User: The target is a DUF1203 domain-containing protein: MTFQIHGLQLPQFQPLFSLDDIALNAIGALRMVADAPNSAPCRVSLADATPGERLLLLNHRHLDVPSSPYRGDGPIFVREAAEERVPAPGEIPDMLGRRLLSARVYDAAWMMLDADVVEGRDLAERLAAWFDDPGVTAIHLHTARRGCFMALASPARA

The starting design is an 87-residue minibinder: QMWFAYQDPGIAVIVKVNVGQYGNGSPHVEIELTVVRRKEDPNVDFDALLKELQEELDDIEANASPEARELVQKAFQKFVDKVKAAQ

Where do they meet?

Reply: The binder's strands lie against a helical stretch of the target, from P11 to I27, and a strand and loop from L58 to S67. All structures and binding outcomes here are computed predictions, not measurements.

User: The first trial is N18D. Binder N18, on strand 2, grazes target R61 and D64. What happens?

Reply: The substitution is predicted to be neutral. D18 forms a salt bridge with target R61 but sits near the negative D64, so attraction and repulsion may cancel. The starting design remains the parent, the best so far.

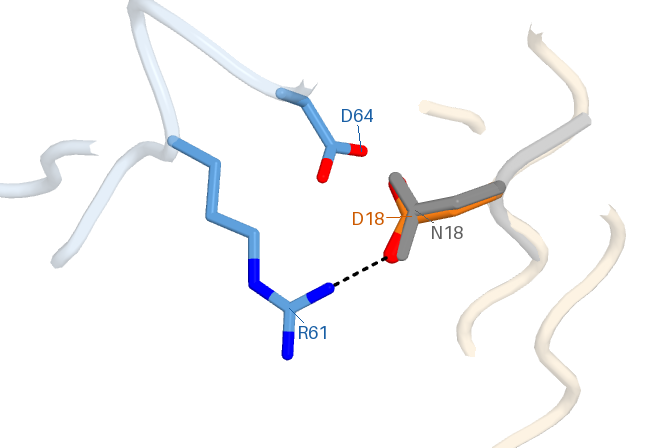
N18D beside target R61 and D64, with the old side chain gray, the new one orange and target residues blue. Throughout, dashed lines are the polar contacts of just the one model drawn; the text counts only contacts that most of the models share.

User: What about F4I? Binder F4, on strand 1, just brushes target P15.

Reply: Predicted binding is about the same, so the parent stays. I4 also brushes P15, and binder A5 now rests against that proline. The aromatic ring seems dispensable.

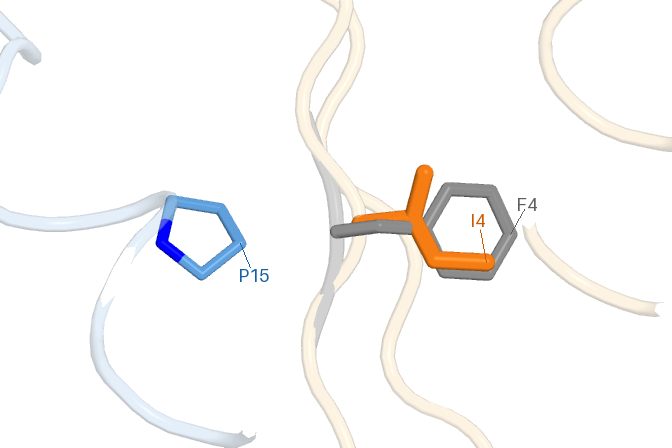
F4I with target P15.

User: And I14L/H28M? Binder I14, on strand 2, nestles against target L19, A23 and I27, while H28, on strand 3, touches target P66.

Reply: The predicted effect is negative, and the pair is dropped. The binder cannot be placed reliably, so there are no new contacts to read, and either substitution could be responsible.

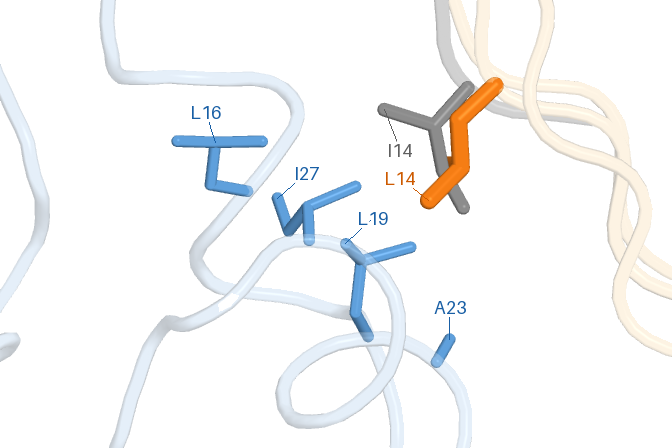
I14L with target L16, L19, A23 and I27.

User: How does I14S fare, at that same hydrophobic patch?

Reply: It is predicted to diminish binding, leaves the pose uncertain and is discarded. Small, polar serine probably cannot cover the greasy surface that isoleucine fits.

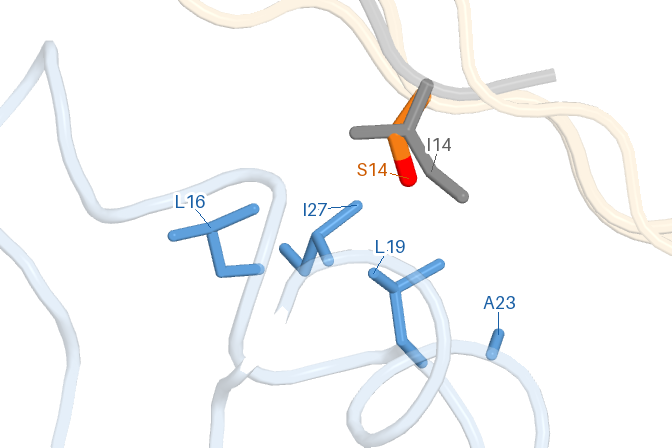
I14S with target L16, L19, A23 and I27.

User: Binder E30, on strand 3, forms a salt bridge with target R61 and lies near target D64. What does E30I do?

Reply: It is predicted to be deleterious and is not kept. No dependable pose emerges. Isoleucine cannot pair with arginine, which suggests the salt bridge outweighs any repulsion from D64.

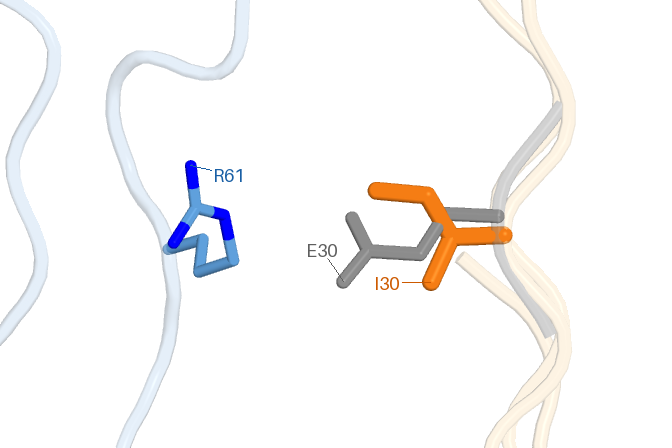
E30I with target R61.

User: Take Q1F/A5L. Binder Q1 lies against target H60 and hydrogen-bonds to it and to the R61 backbone. Binder A5, on strand 1, skims target P15 and L19.

Reply: The pair is predicted to diminish binding, so the parent stands. The binder's placement becomes unclear. Phenylalanine lacks glutamine's hydrogen-bonding groups, and leucine may crowd position 5, but these effects cannot be separated.

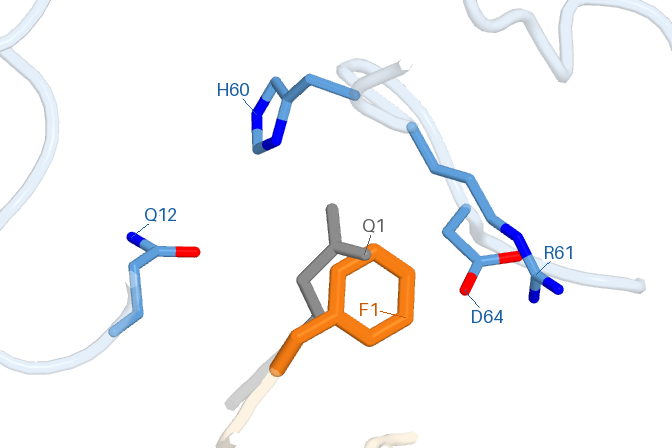
Q1F with target Q12, H60, R61 and D64.

User: Binder G20, on strand 2, has no stable contact with the target. What comes of G20S?

Reply: It is predicted to be neutral and is not carried forward. S20 lightly touches target D64 and P66, while binder H28 loses its contact with P66, perhaps an even trade.

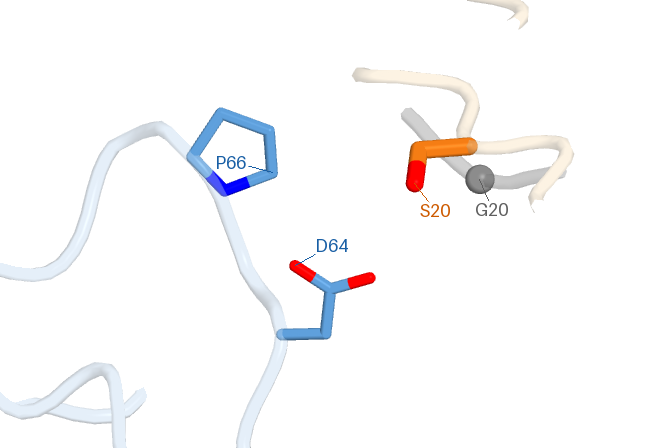
G20S with target D64 and P66.

User: What about A5L/V36A? Binder A5 skims target P15 and L19, and V36, on strand 3, grazes target I22, A23 and A26.

Reply: The predicted effect is negative, with no trustworthy pose, and neither is kept. Both trials containing A5L fare worse, hinting at limited room there, though neither tests it alone.

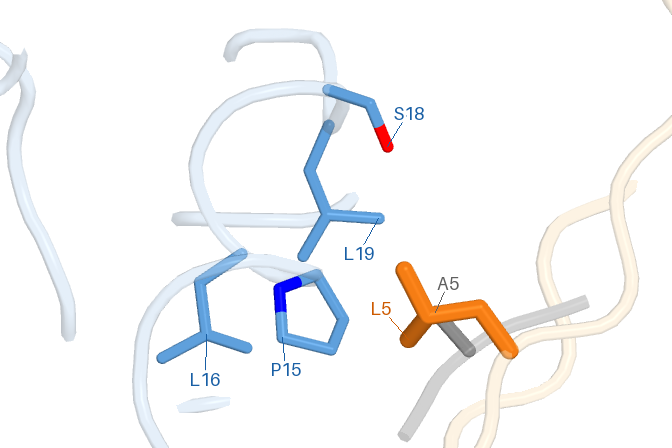
A5L with target P15, L16, S18 and L19.

User: And I14F, replacing the binder isoleucine that lies against target L19, A23 and I27?

Reply: Phenylalanine is predicted to be deleterious and is dropped. The pose is again unresolved. Taken with serine and the paired leucine, this suggests that shape matters as well as hydrophobicity. Isoleucine's branching near the backbone also suits a strand.

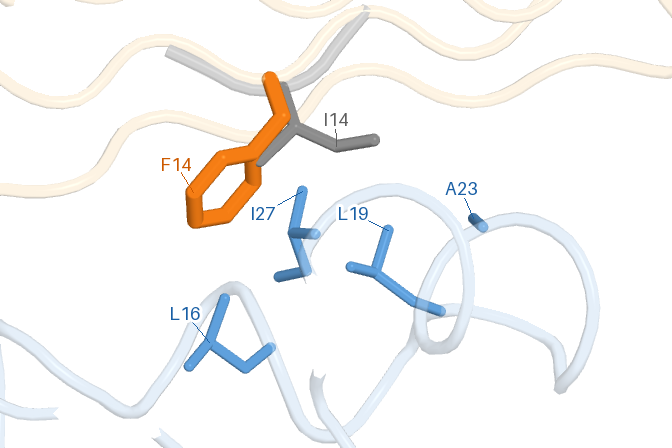
I14F with target L16, L19, A23 and I27.

User: Binder A64 sits in a loop, with no lasting target contact. What does A64P do?

Reply: It is predicted to boost binding greatly, and this design becomes the parent. P64 makes no lasting contact either. Elsewhere, binder A5 settles against target P15 and L19, binder Q7 gains a hydrogen bond to the target D20 backbone, and binder K16 no longer sits near the like-charged target R61. Proline may stiffen the loop and adjust how the binder sits, but the contacts do not explain how.

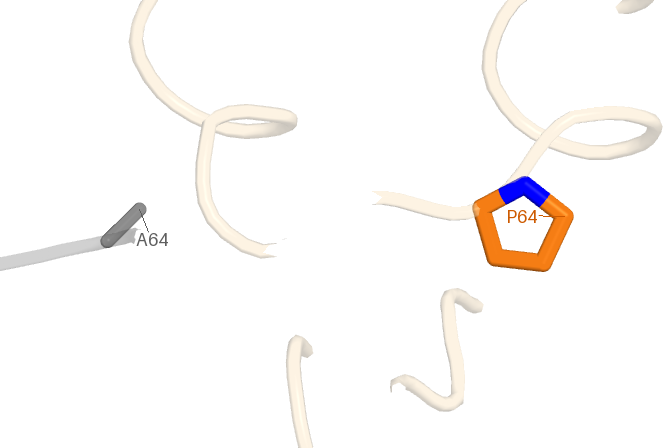
A64P, with the old binder laid onto the new pose and no target residue close enough to draw.

User: How about F4Y/Q21N? Binder F4 brushes target P15, and Q21, on strand 2, brushes target V65 and P66.

Reply: Together they are predicted to be neutral, leaving the parent unchanged. Y4 has no consistent contact, and N21 keeps the same light ones. Both positions appear peripheral.

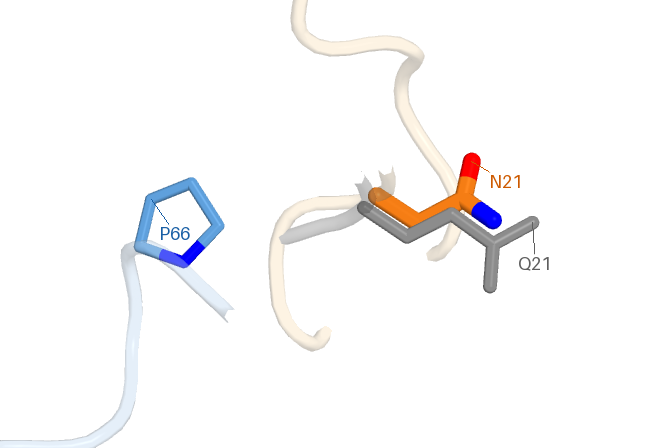
Q21N with target P66.

User: Binder V44 is a loop residue without a regular target contact. What of V44I?

Reply: Predicted binding hardly moves, and valine stays. I44 does not engage the target either, so its extra carbon probably has nothing to add.

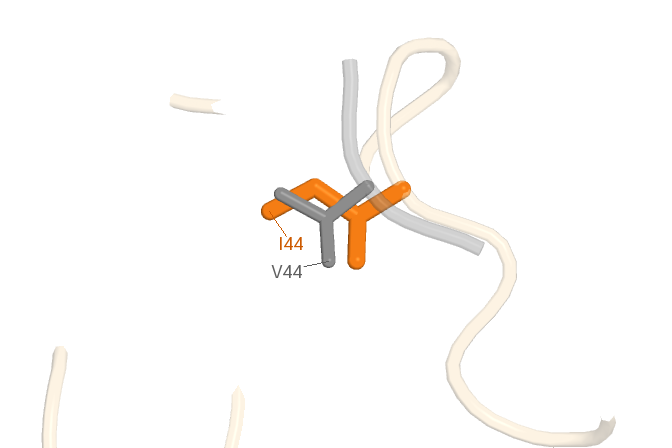
V44I, with no target residue close enough to draw.

User: Consider Q1D/M2L. Binder Q1 rests on target H60 and hydrogen-bonds to the R61 backbone, while M2, on strand 1, lies against target Q12.

Reply: The predicted effect is negative, so both are discarded. L2 keeps the Q12 contact, but D1 only grazes target Q12, N59, H60 and R61. Binder Q7 also loses its bond to the target D20 backbone. Aspartate is shorter than glutamine and lacks its amide donor, a plausible cause, though M2L may contribute.

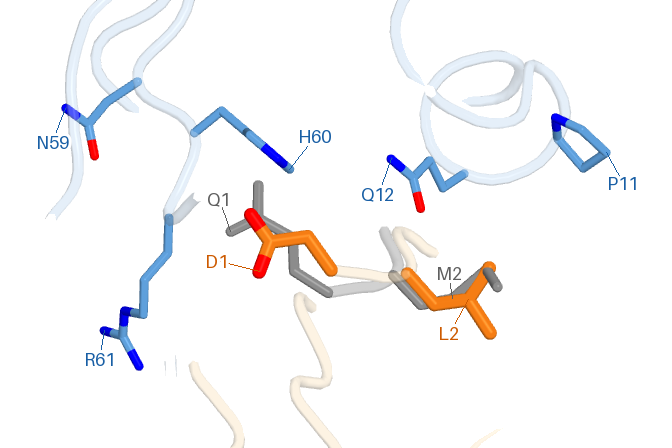
Q1D/M2L with target P11, Q12, N59, H60 and R61.

User: And F4L/Q7L? Binder F4 brushes target P15. Q7, on strand 1, touches target L19 and hydrogen-bonds to the backbone of S18 and D20.

Reply: This pair is predicted to diminish binding and is not adopted. L4 has no persistent contact, L7 merely skims target S18 and L19, and binder A5 loses its hold on L19. Since position 4 tolerates other substitutions, the loss of Q7's hydrogen bonds is the likelier cause.

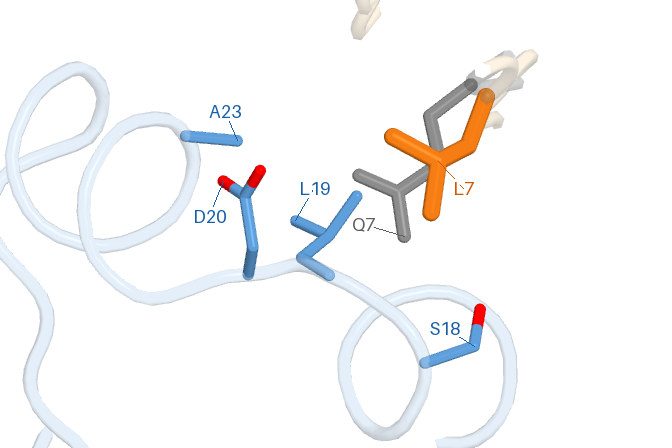
Q7L with target S18, L19, D20 and A23.

User: Binder Q21 lightly touches target V65 and P66. What does Q21Y do?

Reply: It is predicted to be neutral, and the parent stays. Tyrosine touches the same residues just as lightly, as asparagine does, so this position seems indifferent to size.

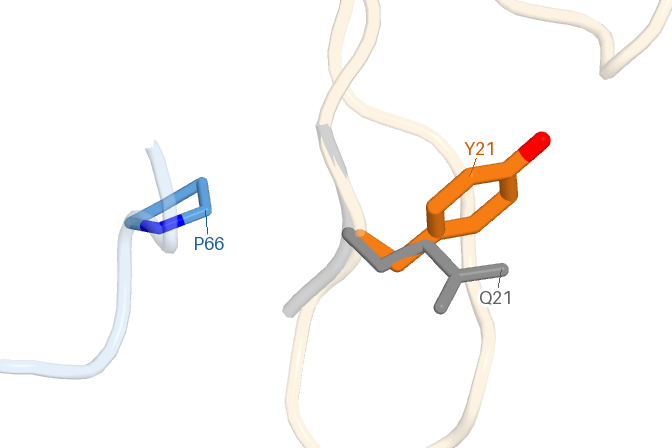
Q21Y with target P66.

User: Binder R38, in a loop, forms a salt bridge with target D20. What happens with R38Y?

Reply: The substitution is predicted to be beneficial and joins A64P in the parent. Y38 hydrogen-bonds to target D20 and leans on I22. Binder Q7 gains contact and a further hydrogen bond with D20, while losing its bond to the target S18 backbone. Tyrosine probably suits this spot by offering a hydroxyl to the acid and a ring to its hydrophobic neighbor.

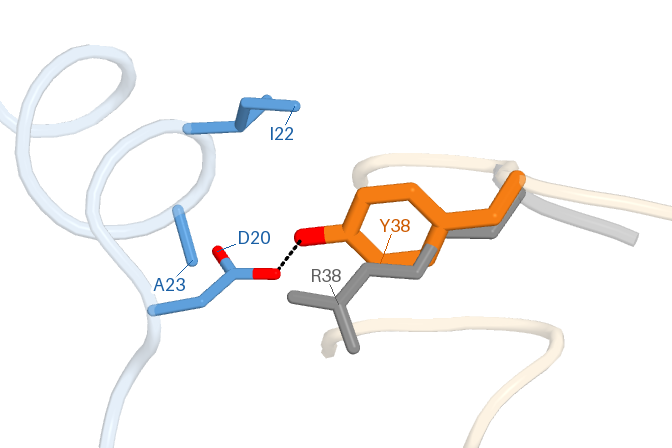
R38Y with target D20, I22 and A23.

User: What about G20S/Y22D, both on strand 2? Binder G20 has no stable contact, and Y22 lies against target P66.

Reply: The predicted effect is positive, and both are carried forward. S20 fits against target D64 and P66, D22 only grazes target P66 and S67, and binder Q1 regains a hydrogen bond to target H60. Removing the bulky ring may let serine approach more closely. G20S alone is neutral in an earlier parent, and Y22D is untested alone, so neither can take the credit.

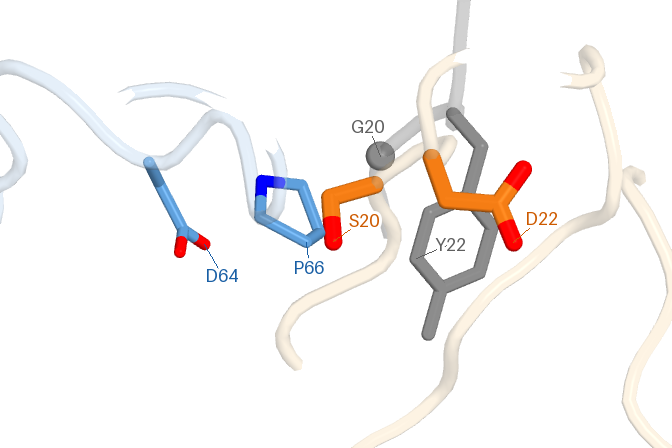
G20S/Y22D with target D64 and P66.

User: Which design is best overall?

Reply: The one carrying G20S/Y22D/R38Y/A64P, which has a confidently modelled interface and is predicted to bind far better than the start: QMWFAYQDPGIAVIVKVNVSQDGNGSPHVEIELTVVRYKEDPNVDFDALLKELQEELDDIEANPSPEARELVQKAFQKFVDKVKAAQ

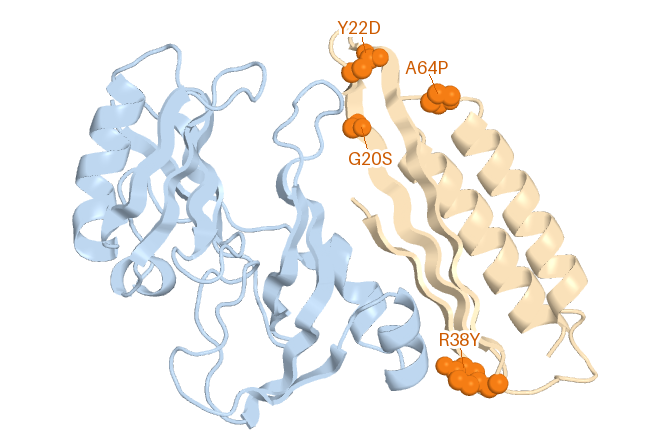
The whole final complex, with the target pale blue, the binder pale orange and side chains that differ from the start as orange spheres.

User: What does this target want from a binder?

Reply: The predictions favor close-fitting cover of the target's helical patch: binder I14 on L19 and I27, and a small A5 on P15 and L19. Binder W3 on target L16 and I27, T34 on A26 and I27, and M2 on Q12 extend that cover, though none is tested alone.

Around it, they favor polar partners: an acid at binder position 30 for target R61, glutamine at 1 for target H60, and glutamine at 7 and tyrosine at 38 for target D20. Binder S20 with D22 suits the target's D64 to S67 loop, and proline at binder position 64 appears to help indirectly. Binder positions 4, 21 and 44 seem tolerant.

The predictions argue against replacing binder I14 or removing E30's charge. Less certainly, since the evidence comes from paired substitutions, they disfavor enlarging binder A5 or giving up the amides of Q1 and Q7.